# Designing a minibinder for Cell division cycle protein 23

The target is Cell division cycle protein 23 from Mesangiospermae.

Target sequence: MGMPFYALYYFKKSSYLQPNDARLWIAMAQCYESDPLQMIEEAIKCYERAANSNDTEGIALHQLAKLHGMLGQSEEAAFYYKKDLERMEVEERQGQNFVEALLFLAKHYRSIGRFEEAEHYCTRLLDYTGPEKETAKNILQGLKRAQSGFPSMDIDHFAL

Starting binder sequence: SGAERRFRRKLRGLERQFRRVKALYENEENDPDDVAAAFEELDAAFERVLAEYERGDARAGSRELLQAFVSLMIQILDDEDLAAQRRRRLKAAQ

Backbone model:
């Protein structure tokens, strides 16, 4: 089913009257990112407005992370995944979105050479059952091999 | 292409219809039932244009045209909101 022009019109008009209603900005963002339009940058702008409002369900932070990841903007995606992790920890909602964020961050920090951060997120994944745990073990194994190839001091000896 | 030109014509028609419906909606003297019927007709017209896009004869270039139409619609709404804000500020200064 296509996105009605009428719905986007009303969401936009309502946003002028209620600019701090996160649900309106999320609804607009979903219209923009829908298959007919695929206006991803406009969706991101709407999700940003929602994230700066009272988004009690945390939809905006998670979608911002995913959309930035989809655009190949890994630093931006990592920023929003970290914020979403913090929110989910405070709310004690540690389901599949939580695991997804940990996995993205582990892979992201591995790819940019920040191996301590990658290890941190992998270690947290070990507490969860599922294929993500096995992926985390594989990443940790790769990090050990990468660290053994560097002449620098062992970071664990400096932790204390 | 002929399909792309037909799609563009339909988008221009939809824009004209949108401007008419918007004017009806913003005039409080209009019968609410007539305004509601105009919105239903606009929504149905948009669904027909979108269905034609999805069927695909014009699809290769038509997403950009649809995006441009939506951007224009939003810009018109933003411009009117800015104009309304300016009018309210001028009245408050009197």
């Amino acid at each position: 089913m296509g996105m009605p022009f009428y719905a986007l019109y009303y969401f936009k008009k309502s946003s002028y009257l209620q600019p701090n209603d996160a649900r309106l900005w999320i609804a607009m963002a979903q219209c923009y990112e829908s298959d007919p339009l695929q206006m991803i940058e406009e969706a991101i702008k709407c999700y940003e407005r929602a994230a700066n409002s009272n988004d009690t369900e945390g939809i905006a932070l998670h979608q911002l992370a995913k959309l930035h990841g989809m655009l190949g903007q890994s630093e931006e995606a990592a920023f929003y995944y970290k914020k979403d992790l913090e929110r989910m920890e405070v709310e004690e909602r540690q389901g599949q979105n939580f695991v997804e964020a940990l996995l993205f961050l582990a892979k992201h920090y591995r790819s940019i050479g920040r191996f301590e951060e990658a290890e941190h997120y992998c270690t947290r994944l070990l507490d969860y059952t599922g294929p993500e745990k096995e992926t985390a073990k594989n990443i940790l194994q790769g990090l050990k091999r990468a660290q053994s190839g560097f002449p620098s001091m062992d970071i664990d000896h400096f932790a204390l | 292409s002929g399909a792309e030109r037909r799609f563009r014509r339909k988008l221009r028609g939809l824009e004209r219809q949108f401007r008419r419906v918007k004017a009806l909606y913003e005039n409080e003297e209009n019968d609410p039932d007539d305004v509601a019927a105009a919105f239903e007709e606009l929504d149905a017209a948009f669904e027909r244009v979108l269905a034609e896009y999805e069927r695909g004869d014009a699809r290769a270039g038509s997403r950009e045209l649809l995006q441009a139409f939506v951007s224009l619609m939003i810009q018109i709404l933003d411009d009117e909101d800015l104009a309304a804000q300016r009018r309210r500020r001028l009245k408050a200064a009197q």

All structures and binding effects described here are computed predictions, not measurements.

## Leu77 to Ala

What happens to binding when the binder carries Leu77 to Ala?

Prediction: Binding probably deteriorates. Leu77, on the binder's third helix, rests against the target's Tyr9, Lys12, Lys13 and Tyr16, with a backbone hydrogen bond to Tyr16. The variant cannot be placed reliably on the target, perhaps because alanine is too small to fill this space.

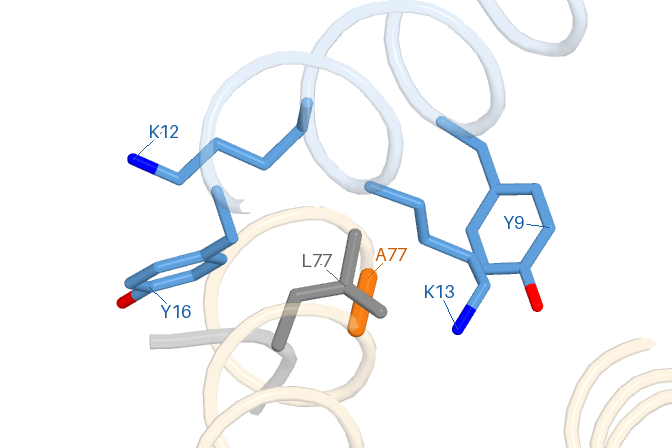
Leu77 to Ala, with the old side chain gray, the new one orange, and target Tyr9, Lys12, Lys13 and Tyr16 blue. In every panel, a dashed line is a polar contact in that particular model; the text goes by what most predictions agree on, which may be fewer bonds.

## Asp81 to Ser

Does Asp81 to Ser raise, lower or preserve binding?

Prediction: It lowers it sharply. Asp81, farther along the binder's third helix, lies against target Tyr16. With serine, no dependable binding arrangement emerges. The shorter side chain may lose that contact, although this alone hardly explains so large a drop.

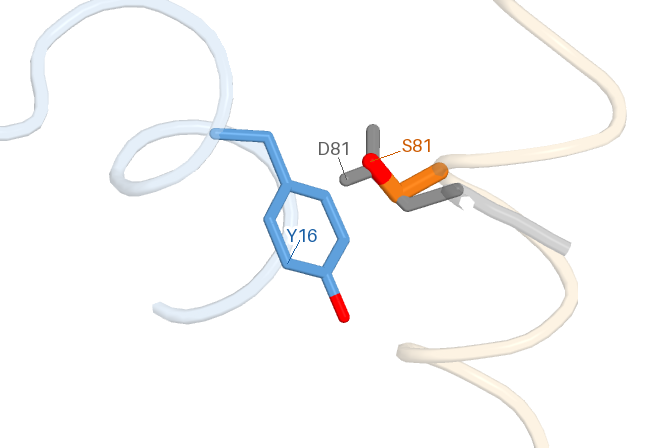
Asp81 to Ser near target Tyr16, with the variant overlaid on the earlier design's pose.

## Tyr53 to Glu

Which label fits Tyr53 to Glu: beneficial, detrimental or neutral?

Prediction: Detrimental. Tyr53, on the binder's second helix, only grazes target Pro36, yet the variant's position on the target becomes uncertain. A negative charge may be unwelcome beside this largely nonpolar patch.

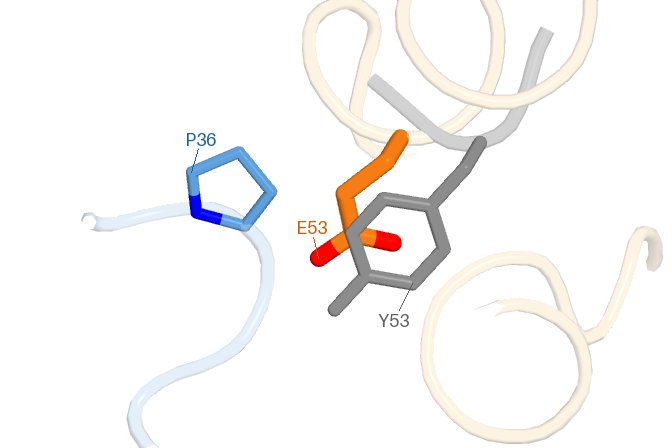
Tyr53 to Glu near target Pro36, with the variant overlaid on the earlier design's pose.

## Tyr53 to Met

How does binding respond to Tyr53 to Met?

Prediction: It probably deteriorates. Methionine is uncharged and flexible, but it too gives no convincing complex. The original tyrosine's faint contact with target Pro36 does not explain the loss. The starting binder remains the best design so far.

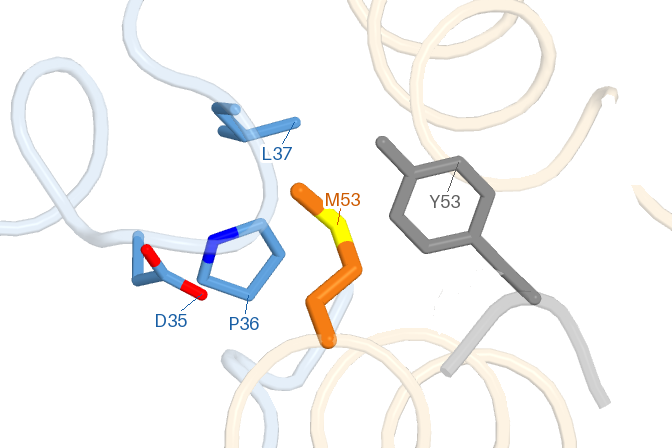
Tyr53 to Met, overlaid on the earlier pose beside target Asp35, Pro36 and Leu37.

## Ser71 to Gln

Does Ser71 to Gln raise, lower or preserve binding?

Prediction: It raises it. Ser71, on the binder's third helix, hardly reaches target Met39. Glutamine settles against that methionine and forms a hydrogen bond with target Glu42, so its extra length and polar tip probably both help. This variant becomes the best design so far.

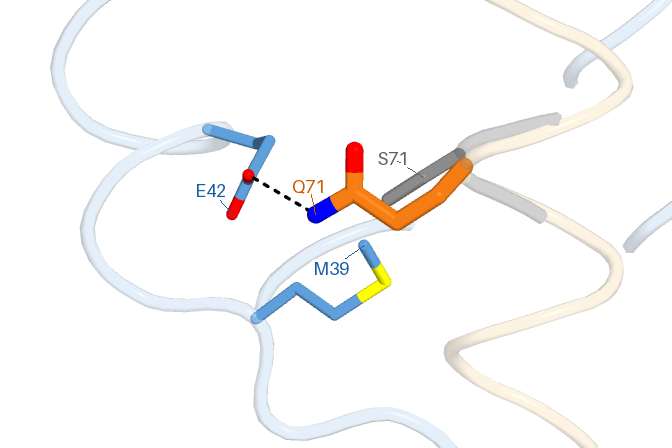
Ser71 to Gln with target Met39 and Glu42.

## Asp78 to Gln

Is Asp78 to Gln beneficial, detrimental or neutral?

Prediction: Strongly detrimental. Asp78, on the binder's third helix, forms a salt bridge with target Lys12, plus backbone and side-chain hydrogen bonds with target Tyr16. The variant has no trustworthy placement. Glutamine can form hydrogen bonds, but it is longer and lacks the charge that pairs with lysine, and either difference could matter.

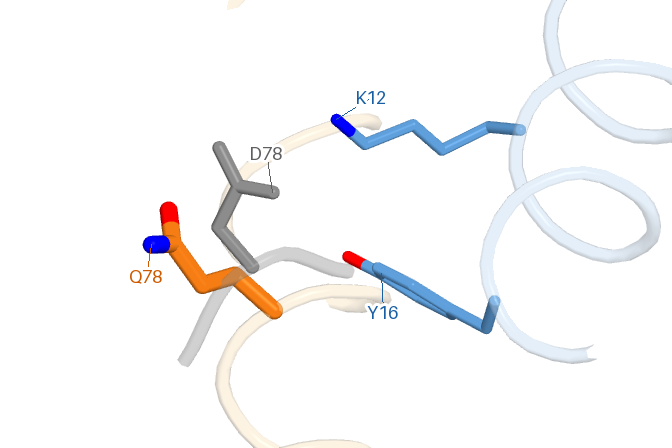
Asp78 to Gln with target Lys12 and Tyr16.

## Gln71 to Arg

What happens to binding when the binder carries Gln71 to Arg?

Prediction: Binding probably improves. Arginine keeps the contact with target Met39, and it forms a salt bridge with target Glu42 where glutamine makes a hydrogen bond. Pairing opposite charges is the likely source of the gain. Arg71 is carried forward in the best design so far.

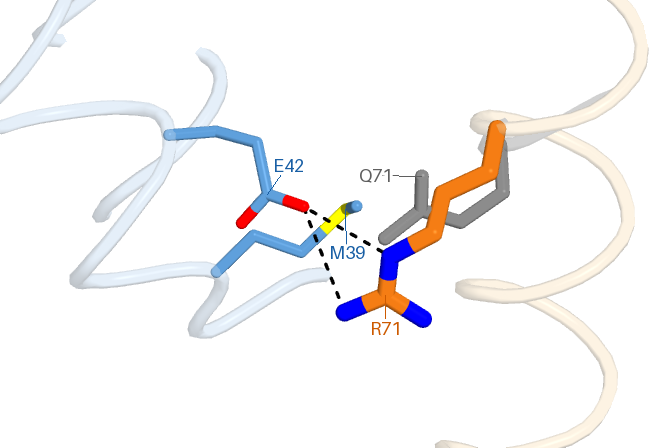
Gln71 to Arg with target Met39 and Glu42.

## Gln67 to Met

Does Gln67 to Met raise, lower or preserve binding?

Prediction: It lowers it greatly. Gln67 reaches from the binder's third helix to a target loop, where it hydrogen-bonds to the backbone of Leu37 and leans on Met39. No reliable complex is found with methionine, which has a similar size but no amide, suggesting that the hydrogen bond matters.

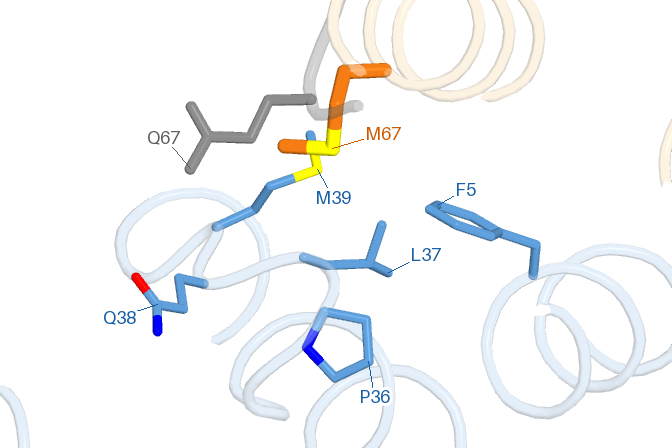
Gln67 to Met with target Phe5, Pro36, Leu37, Gln38 and Met39.

## Leu77 to Trp

Which label fits Leu77 to Trp: beneficial, detrimental or neutral?

Prediction: Strongly detrimental. The binder's leucine nestles among target Tyr9, Lys12, Lys13 and Tyr16, whereas tryptophan leaves the binding arrangement unresolved. Its rigid double ring may be too bulky for the site.

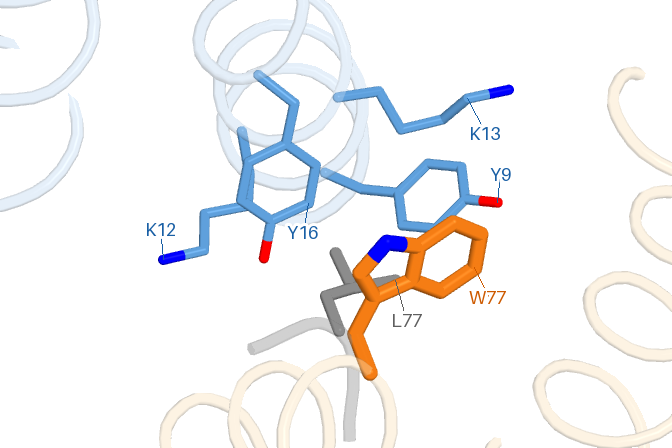
Leu77 to Trp with target Tyr9, Lys12, Lys13 and Tyr16.

## Leu66 to Glu

How does binding respond to Leu66 to Glu?

Prediction: It probably stays about level. In the best design so far, Leu66 on the third helix touches target Met3, Phe5, Pro36 and Leu37. Glutamate retains only Phe5, and the binder shifts.

Binder Phe18 and Lys22 leave target Tyr9, and binder Tyr25 leaves target Tyr6. Meanwhile, binder Phe46 meets target Tyr9, and binder Leu50 meets target Phe5 and Tyr6. These gains may offset the losses. The replacement is not kept.

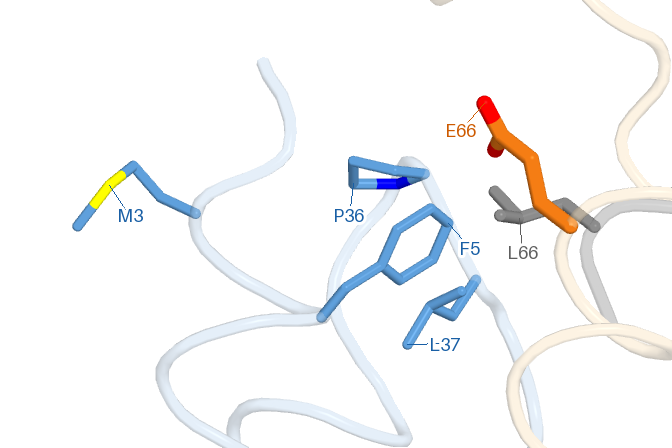
Leu66 to Glu with target Met3, Phe5, Pro36 and Leu37.

## Leu77 to Phe

Does Leu77 to Phe raise, lower or preserve binding?

Prediction: It lowers it sharply. Phenylalanine still touches target Tyr9, Lys12 and Lys13, but loses both the packing and the backbone hydrogen bond with target Tyr16. Binder Asp78 also loses its backbone hydrogen bond to that tyrosine, and binder Leu66 separates from target Met3. Together with the alanine and tryptophan variants, this suggests that leucine's size and shape matter beyond its hydrophobicity.

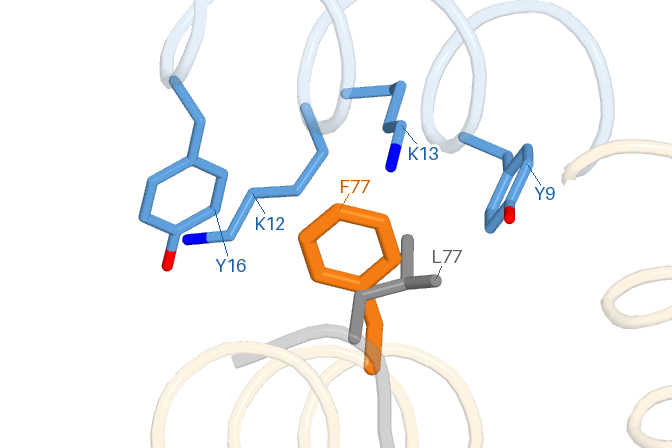
Leu77 to Phe with target Tyr9, Lys12, Lys13 and Tyr16.

## Ile74 to Glu

Is Ile74 to Glu beneficial, detrimental or neutral?

Prediction: Strongly detrimental. Ile74, on the binder's third helix, lies against target Lys12. Although glutamate could in principle pair with lysine, the variant yields no credible complex. Isoleucine probably covers the lysine's hydrocarbon stem, where burying a charge would be costly.

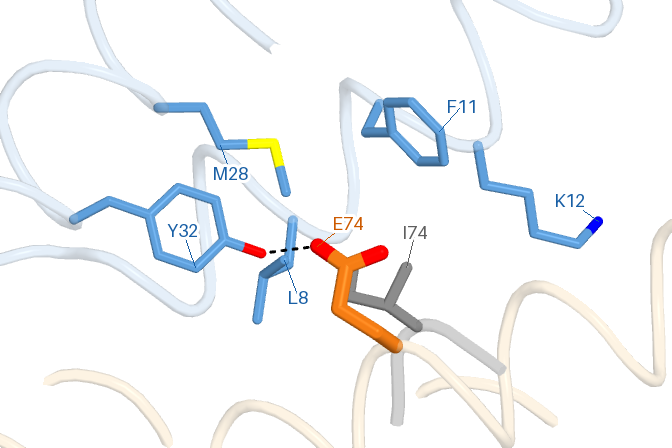
Ile74 to Glu with target Leu8, Phe11, Lys12, Met28 and Tyr32.

## Tyr53 to Leu

What happens to binding when the binder carries Tyr53 to Leu?

Prediction: Binding probably improves. In the best design so far, Tyr53 has no consistent target contact. Leucine reaches target Phe5, and the binder shifts to engage more of its second helix: its Glu47 hydrogen-bonds to target Tyr9, and its Leu50 meets target Phe5 and Tyr6. On the binder's first helix, Phe18 and Lys22 release target Tyr9, and Tyr25 releases target Tyr6.

Leucine's compact, branched shape may suit this arrangement. Hydrophobicity alone seems insufficient given the methionine variant, although that one lacks Arg71. Leu53 is carried forward.

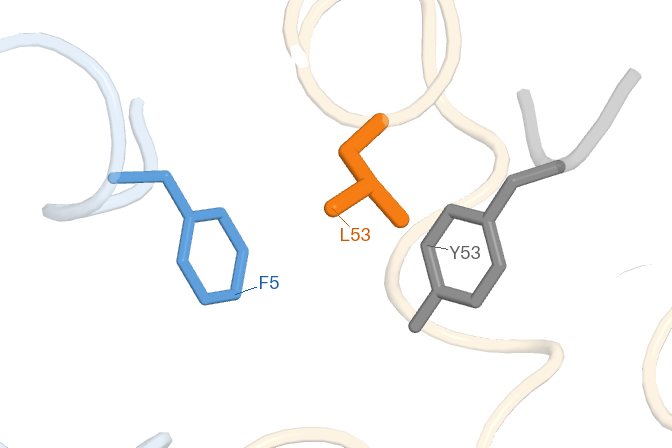
Tyr53 to Leu near target Phe5, with the old binder overlaid on the new pose.

## Arg71 to Gln

Does Arg71 to Gln raise, lower or preserve binding with Leu53 in place?

Prediction: It lowers it greatly. Binder Arg71 rests on target Met39 and forms a salt bridge with target Glu42, and the return to glutamine leaves no well-defined complex. This supports a role for the positive charge. Glutamine does hold a position in the earlier Tyr53 binder, however, and the contacts do not explain that difference. Arg71 stays.

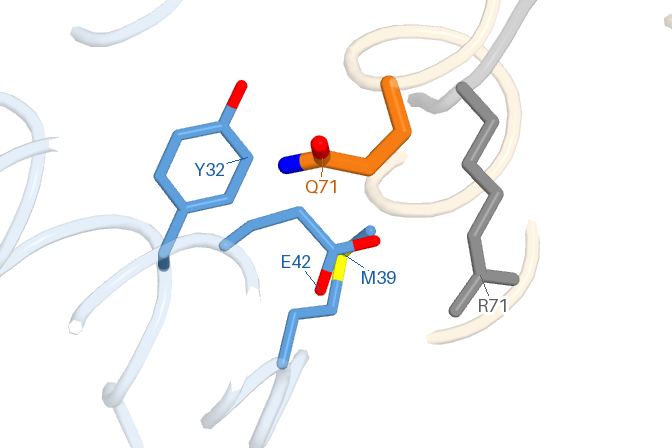
Arg71 to Gln, overlaid on the earlier pose beside target Tyr32, Met39 and Glu42.

## Phe18 to Tyr

Which label fits Phe18 to Tyr: beneficial, detrimental or neutral?

Prediction: Roughly neutral. Since the binder's shift, Phe18 on its first helix makes no lasting contact with the target, and neither does tyrosine. The added hydroxyl presumably has no target partner within reach. Phe18 is retained.

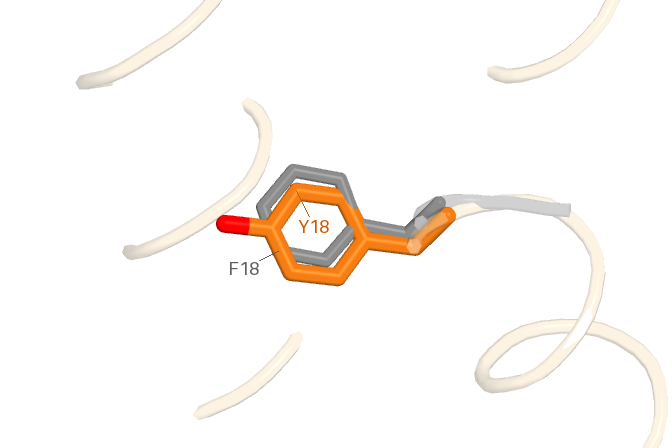
Phe18 to Tyr, with no target residue close enough to be drawn.

## What the target wants from a binder

The best design overall carries Tyr53 to Leu and Ser71 to Arg. It is predicted to bind far better than the starting binder, and its interface is modelled with confidence.

Final binder sequence: SGAERRFRRKLRGLERQFRRVKALYENEENDPDDVAAAFEELDAAFERVLAELERGDARAGSRELLQAFVRLMIQILDDEDLAAQRRRRLKAAQ

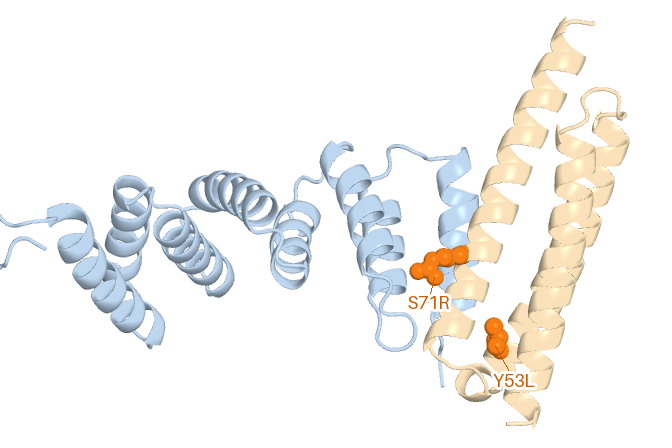
The final complex, with the target pale blue, the binder pale orange, and side chains that differ from the start as orange spheres.

The predictions favor an interface carried mainly by the binder's third helix. Around target Lys12 and Tyr16, they favor branched aliphatic side chains at binder Ile74 and Leu77, with short acidic ones at Asp78 and Asp81. Near target Met39, they favor an amide at binder Gln67 to bond with the backbone of target Leu37, and a long, positive side chain at binder Arg71 to pair with target Glu42. On the second helix, they favor Leu53 against target Phe5, accompanied by contacts from binder Glu47 and Leu50 that are not tested separately.

The predictions argue against alanine or large rings at binder position 77, glutamate at 74, glutamate or methionine at 53, methionine at 67, and removing the charges at 71, 78 or 81. Glutamate at 66 and tyrosine at 18 appear tolerated where tried, but bring no predicted gain.